Recognition of phosphatidylethanolamine-binding protein by a helical minibinder

The starting design was a 65-residue minibinder that laid its second and third helices against phosphatidylethanolamine-binding protein, on a surface made mostly of loops. All structures and outcomes here were computed, with the effect of each sequence change judged from a predicted model of the interface and never measured.

Target sequence: MPLTLSSPAFHHNEEIPQKYTCEGTEVSPPLDVSNPPEGTKSFALIVDDPDAPDPKAPKMTWIHWVFYNLPVNVSTIPEKSAAAPAGSLPGLNSWKKIGYGGPCPPIGQHRYFHKLYALDILLPDLKNPGKEKLLDAMKGHILEEATLIGLYQKRKH

Starting binder sequence: QESVDELYEELEDLIQRLENQKSPRAHEFVAMFRVVLEEGGELDPAERVDILEPFLDALVEFLEE

This is the structural model for those sequences.
Amino acid sequence: MPLTLSSPAFHHNEEIPQKYTCEGTEVSPPLDVSNPPEGTKSFALIVDDPDAPDPKAPKMTWIHWVFYNLPVNVSTIPEKSAAAPAGSLPGLNSWKKIGYGGPCPPIGQHRYFHKLYALDILLPDLKNPGKEKLLDAMKGHILEEATLIGLYQKRKH
Amino acid sequence: QESVDELYEELEDLIQRLENQKSPRAHEFVAMFRVVLEEGGELDPAERVDILEPFLDALVEFLEE
Repeated sequence: MPLTLSSPAFHHNEEIPQKYTCEGTEVSPPLDVSNPPEGTKSFALIVDDPDAPDPKAPKMTWIHWVFYNLPVNVSTIPEKSAAAPAGSLPGLNSWKKIGYGGPCPPIGQHRYFHKLYALDILLPDLKNPGKEKLLDAMKGHILEEATLIGLYQKRKH
Repeated sequence: QESVDELYEELEDLIQRLENQKSPRAHEFVAMFRVVLEEGGELDPAERVDILEPFLDALVEFLEE
């Protein structure tokens, strides 16, 4: 069985409920981790949007959430997590802050990639790393990765 | 019909107004739209209009909220 990241709040390639976006309470969604490969010592998560600002003319990737060193015995990440789920360490999003920022696409429907990495080590404290610093530290240690894609488009006024 | 130069001026004015709000959401949009403005100078005039007008509309809509 492959490593799987899922959510009780939305299915893969389906809409993220407004609750988890800038048009709701903007809390983190609940996530479930299943089938970690043998040898997993920790998980990392990077949530980003490659469709910014407009999926018809994407120019940048916007980072919504970064955390790492999630304990291997964790299978459930509750909604409304703090900067990082219990037992894990946070990293920086594109707002230059730790923690989750919700979807708020300025134009069109964007894809929000929740990428989970199963690692064969515990990383040292990287002191709130951004996405690229975390990826660099994980190099050579990724056993498997899983992706959950949520969709969101702002309501018209 | 509005010229590309007029669109750039209007976009820059709206972006300045966003910067003056000093909120995290305004900062997010400014960061995204400045990339569009920096790259837009390499496009044909017609392509620039097609790319820039949706951004103008999005900025106006955000400022009205």

At the center, M32 of the binder's second helix lay against target residues A52, P53, M60, W62 and P106, flanked by the binder's F29, A31, F33, V35 and V36. From the third helix, F55 and A58 reached target I107. Around this largely nonpolar core, binder residues R25, E39 and E65 formed salt bridges with target E26, K59 and K154, respectively. Each variant was made from, and compared with, the best design up to that point, called the parent sequence.

The first variant, E61D, shortened a third-helix glutamate that rested on target H157. Predicted binding was essentially unchanged, and the parent was kept. The aspartate only grazed H157, suggesting that this peripheral contact contributed little.

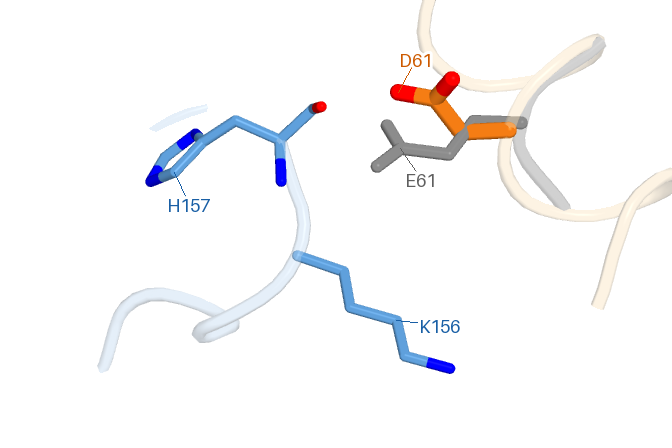
E61D near target K156 and H157, with the old side chain in gray, the new one in orange and target residues in blue. Only one of the repeated predictions is pictured each time, with dashes for its possible hydrogen bonds; the discussion ignores those that don't recur across predictions.

In R25K/A31V/V36A/E42K, the original R25 had engaged target E26 and C104, A31 target W62, and V36 target P53, while loop residue E42 had no lasting contact. The variant was predicted to diminish binding and was dropped. It could not be placed reliably on the target, so no single mutation could be blamed.

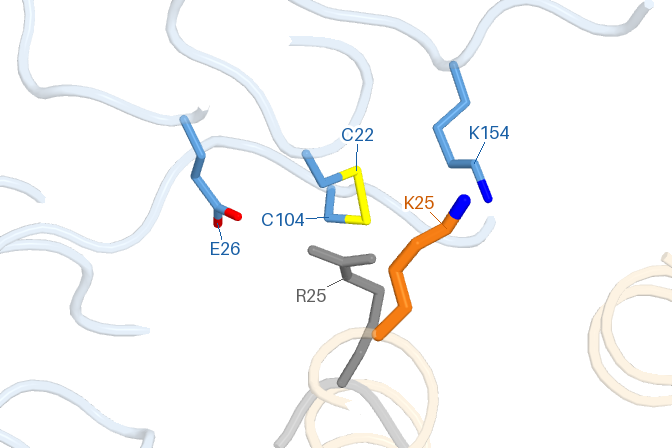
R25K with target C22, E26, C104 and K154.

V35I/F55L/E65D altered the valine on target M60, the phenylalanine on target P53, D54 and I107, and the terminal glutamate paired with target K154. Predicted binding diminished, and the parent stayed. No dependable binding mode emerged; these conservative substitutions may together have cost aromatic surface and salt-bridge reach.

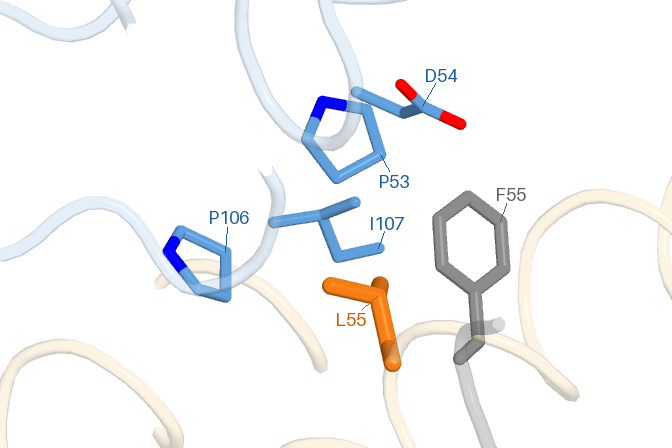
F55L with target P53, D54, P106 and I107.

R25E/E28K/V35A/F55Y revisited R25, V35 and F55 and reversed the charge of E28, which lay on target W62 and W95 and hydrogen-bonded to the latter. This combination was predicted to diminish binding and was discarded. Its placement was uncertain, although a glutamate at 25 would plausibly have been repelled by target E26.

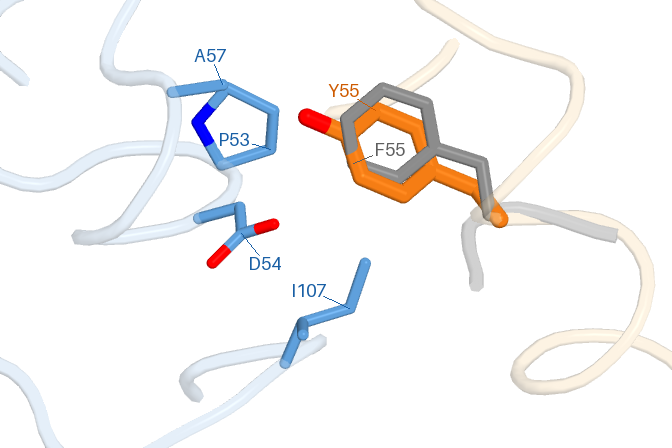
F55Y with target P53, D54, A57 and I107.

E28K was then tried alone, replacing the glutamate beside those two tryptophans. It was predicted to boost binding and became the parent. In a shifted pose, the lysine formed a salt bridge with target E26, packed against E26 and W95, and made a backbone hydrogen bond with W95. The binder's R25 switched from target E26 to E23, coming near the like-charged target K154. A cation probably suited this acidic edge better than an anion, a benefit hidden in the preceding combination.

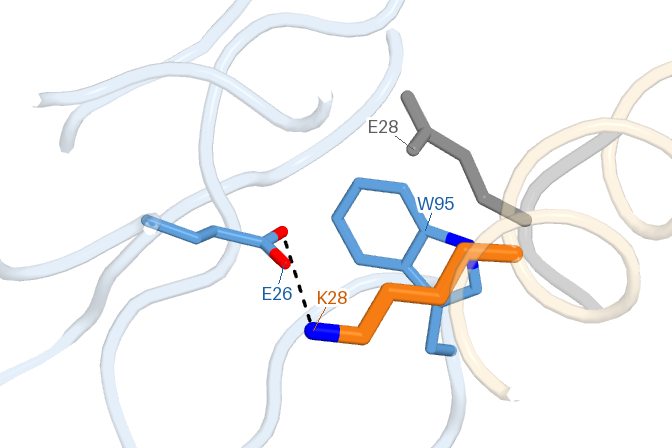
E28K with target E26 and W95, the old binder laid onto the new pose.

K28I/M32I/E61Q/F62Q replaced the new lysine, the central methionine on target A52, P53, W62 and P106, and third-helix residues touching target K156 and K154, respectively. The variant was predicted to diminish binding sharply and was rejected. No credible pose remained, but isoleucine could not have kept the lysine's salt bridge, a likely part of the loss.

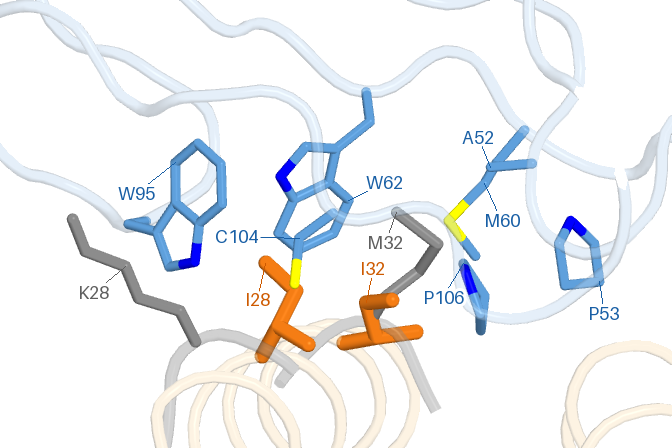
M32I and K28I with target A52, P53, M60, W62, W95, C104 and P106.

R25I/L43D paired a change in a noncontacting loop with replacement of the arginine, which packed on target C22, hydrogen-bonded to its backbone and bridged to target E23. A boost in binding was predicted, and both mutations were adopted. I25 packed against target C22 and E23, while D43 made no steady contact. The pose shifted again: K28 reached target C104, F29 target P105 and E39 target K96, while M32 left target A52 and P53. Removing a positive charge from beside target K154 may have outweighed the lost polar bonds, though the loop mutation could also have contributed.

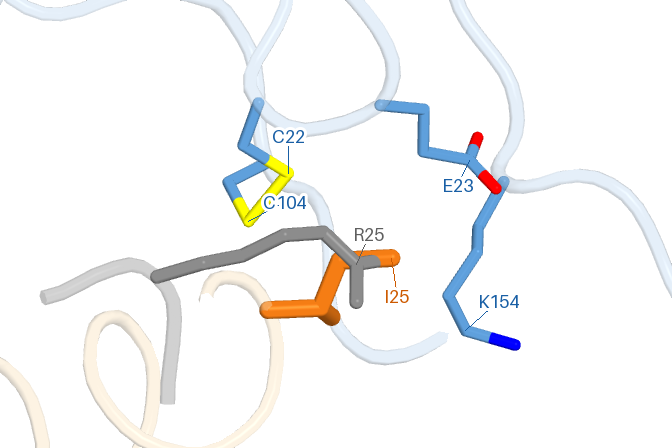
R25I with target C22, E23, C104 and K154.

I25N/I51Q/P54A/A58L changed that isoleucine and three third-helix residues: I51 brushed target K59, P54 lay on target P53, A57 and K59, and A58 on target P106 and I107. Predicted binding diminished greatly, so the parent stood. No trustworthy pose was obtained; lost nonpolar packing at 25 or crowding at 58 were possible causes.

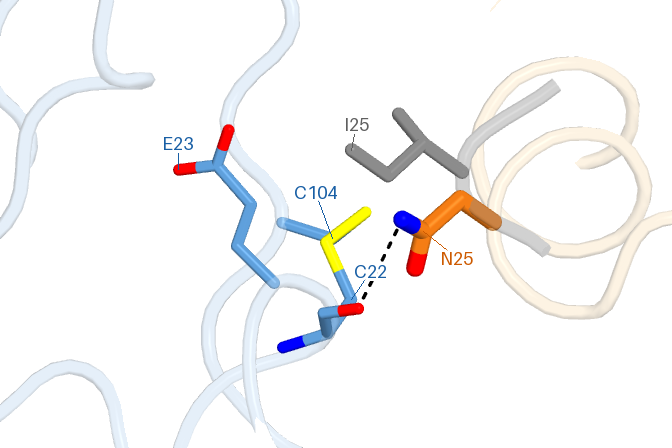
I25N with target C22, E23 and C104.

In N20A/S23T/F29Y/F62M, the first two positions had no stable contacts, F29 lay across target C104, P105, P106 and K154, and F62 touched target K154. The set was predicted to boost binding and was carried forward. Y29 stayed on target C104 and P106 and hydrogen-bonded to the backbone of P105, while M62 settled on P106. Tyrosine plausibly helped by combining ring-to-proline packing with a polar anchor, but its effect was not isolated.

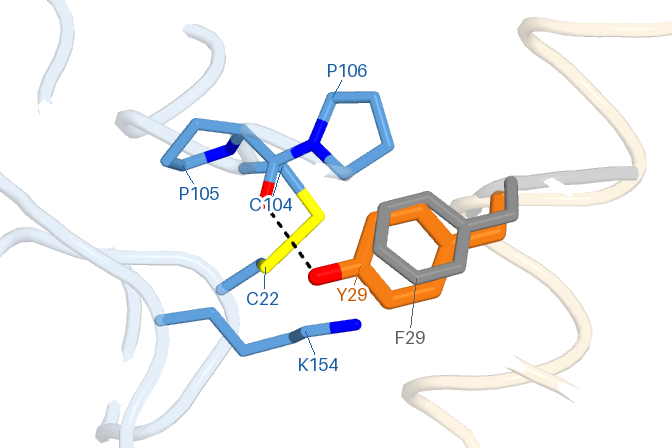
F29Y with target C22, C104, P105, P106 and K154.

M32F/D50E/F55Y enlarged the methionine on target W62 and P106, the aspartate paired with target K59, and the phenylalanine on target P53 and M60. It was predicted to diminish binding and was set aside. F32 added target A52 and Y55 traded target M60 for I107, but E50 lost the salt bridge and, as the pose moved, Y29 lost its hydrogen bond. The extra bulk may have displaced these polar anchors.

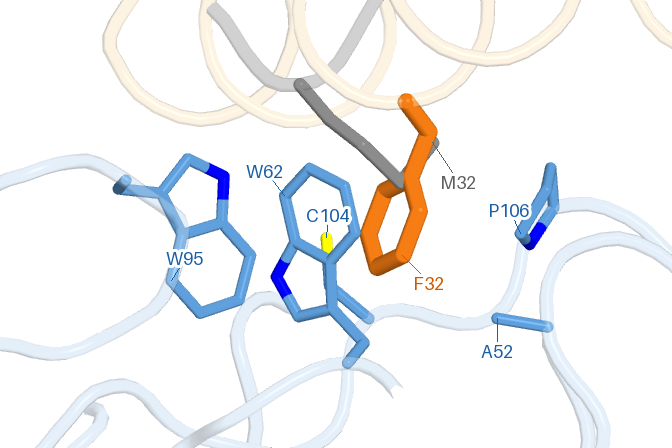
M32F with target A52, W62, W95, C104 and P106.

Q1N/A31V/V36A changed the noncontacting first residue, an alanine skimming target W95, and a valine on target M60 and W62. These mutations were predicted to boost binding and entered the parent. V31 packed on target W95, A36 hardly reached target M60, and K28 gained packing on target C22 and E26 and regained its backbone hydrogen bond with W95. Moving bulk along the helix may have seated the lysine better. The same pair had appeared in an unfavorable variant earlier, so its value probably depended on the pose or the accompanying mutations.

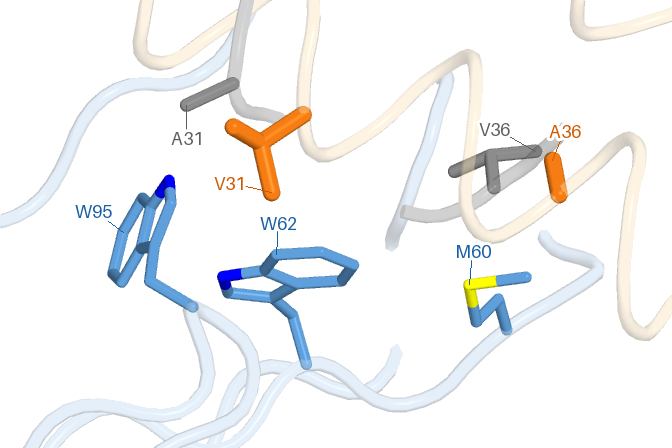
V36A and A31V with target M60, W62 and W95.

F33E/D50E/P54I/F55Y replaced a phenylalanine grazing target P106 and the third-helix residues lining target P53, A57, K59 and M60. A large drop in binding was predicted, and the variant was abandoned. E50 kept the salt bridge this time, but E33 made no steady contact, I54 and Y55 lay on target P53 and P106, and the shifted pose took M32 off P106. Burdening a nonpolar face with charge and bulk probably disturbed the core.

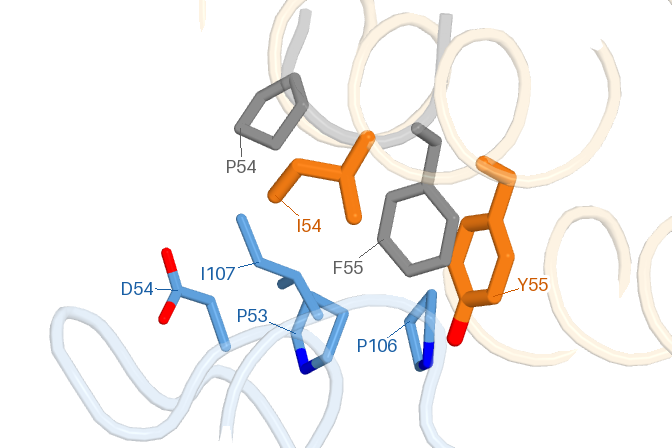
P54I and F55Y with target P53, D54, P106 and I107, the old binder laid onto the new pose.

Of the positions in E2R/P24K/P54T/E64A, only P54 touched the target, at P53, A57 and K59. The variant was predicted to boost binding and became the parent. T54 kept the same partners and the others still had none, so contacts did not explain the gain. Replacing two helical prolines may have steadied the binder, or the more positive net charge may have helped.

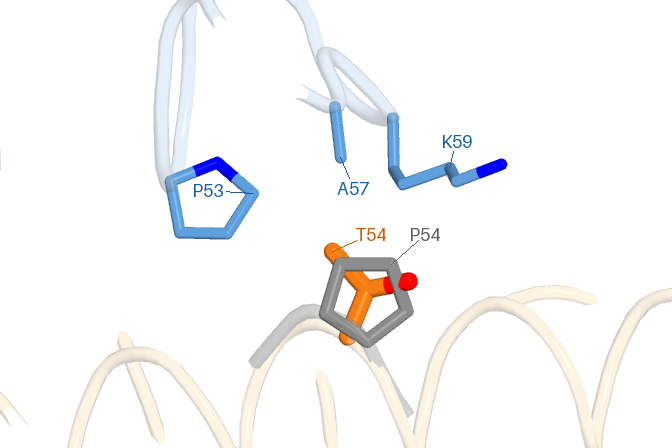
P54T with target P53, A57 and K59.

R17E reversed a charge on the first helix, which had no steady contact there. Binding was predicted to stay about the same, and the mutation was not retained. The glutamate likewise lay away from the target.

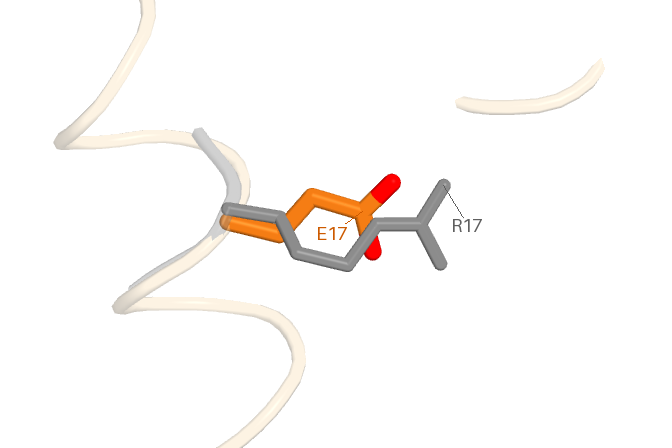
R17E, with no target residue close enough to be drawn.

I25K/Y29I/D50R/M62F altered the isoleucine on target C22 and E23, the hydrogen-bonding tyrosine, the aspartate paired with target K59, and the methionine on target P106 and I107. Predicted binding diminished steeply, and the parent was kept. K25 bridged to target E23 but approached target K154, I29 lacked the hydrogen bond, R50 scarcely touched target K59, and F62 exchanged target I107 for K154. Lost polar anchors and renewed repulsion were the likely costs.

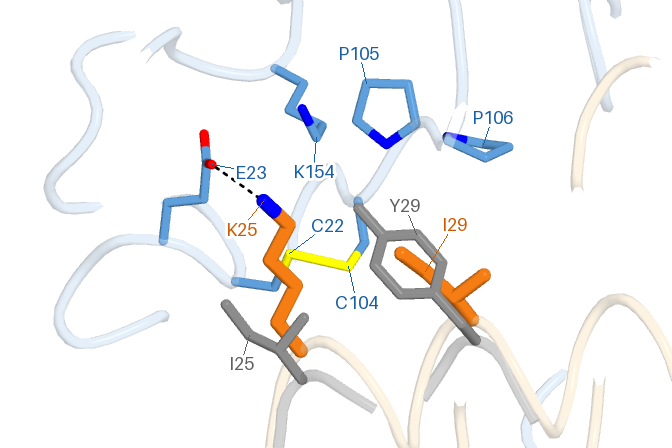
Y29I and I25K with target C22, E23, C104, P105, P106 and K154.

K28L/M32T replaced the lysine spanning target C22, E26, W95 and C104 and the methionine on target W62 and P106. The pair was predicted to diminish binding severely and was rejected. L28 touched only target W95; T32 kept target W62 and hydrogen-bonded to W95 but lost P106. The new bond apparently could not compensate for the missing charge and reach.

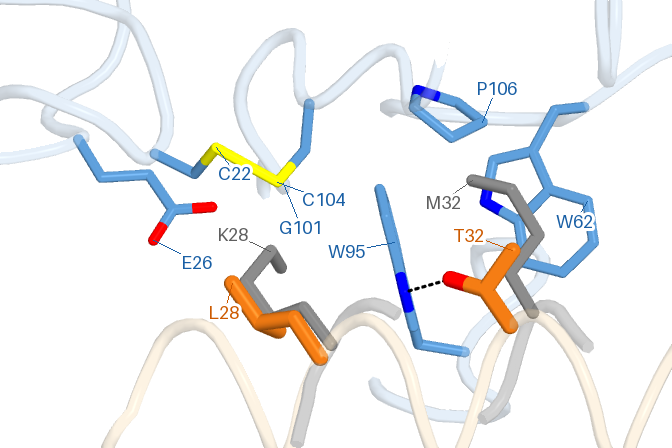
K28L and M32T with target C22, E26, W62, W95, G101, C104 and P106.

K28L/Y29F/M32I/V35I changed the same two residues, the tyrosine bonded to target P105, and the valine on target M60 and W62. Predicted binding was again greatly diminished, leaving the parent in place. L28 packed on target C22 and C104, F29 on target C104 through P106 and K154, and I32 and I35 on target W62 and W95. Nonpolar contact remained extensive, but probably could not replace the polar bonds of K28 and Y29.

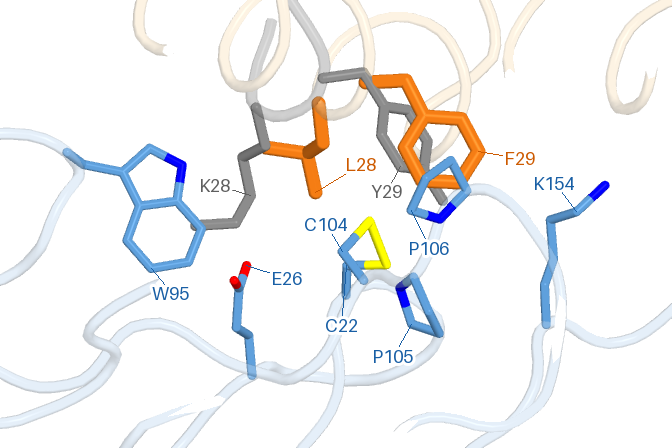
K28L and Y29F with target C22, E26, W95, C104, P105, P106 and K154.

The best design overall was thus the one completed by E2R/P24K/P54T/E64A. It had a confidently modelled interface and was predicted to bind far better than the start.

Final binder sequence: NRSVDELYEELEDLIQRLEAQKTKIAHKYVVMFRVALEEGGEDDPAERVDILETFLDALVEMLAE

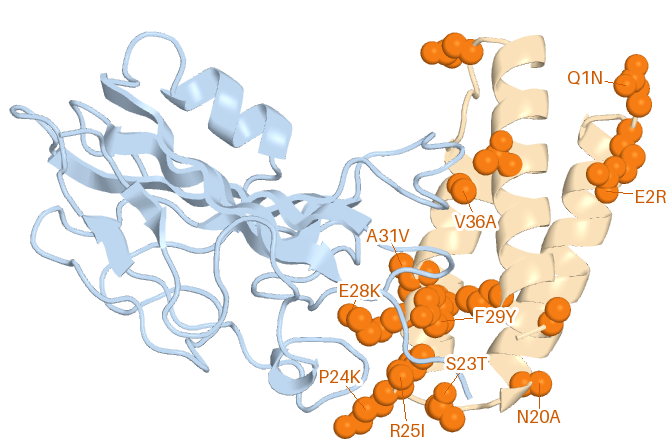
The final complex, with the target in pale blue, the binder in pale orange and side chains that differ from the start as orange spheres.

The predictions favored a nonpolar core held by well-placed polar anchors, chiefly on the second helix. The best-supported choice was lysine at binder position 28, pairing with target E26 beside W95. Other preferences came from combined mutations and were less certain: isoleucine at 25 against target C22 and E23, tyrosine at 29 bonded to the target P105 backbone, and flexible methionine at 32 between target W62 and P106. Valines at 31 and 35 covered target W95, M60 and W62, with a small alanine at 36. On the third helix, the favored design placed T54, F55 and a small A58 against target P53, and M62 against target P106 and I107. Acidic binder residues at 39, 50 and 65 met target K96, K59 and K154. The predictions argued against a cation at 25 near target K154, a nonpolar residue at 28, loss of the hydroxyl at 29, and variants that replaced M32 or F55, even when they made new contacts.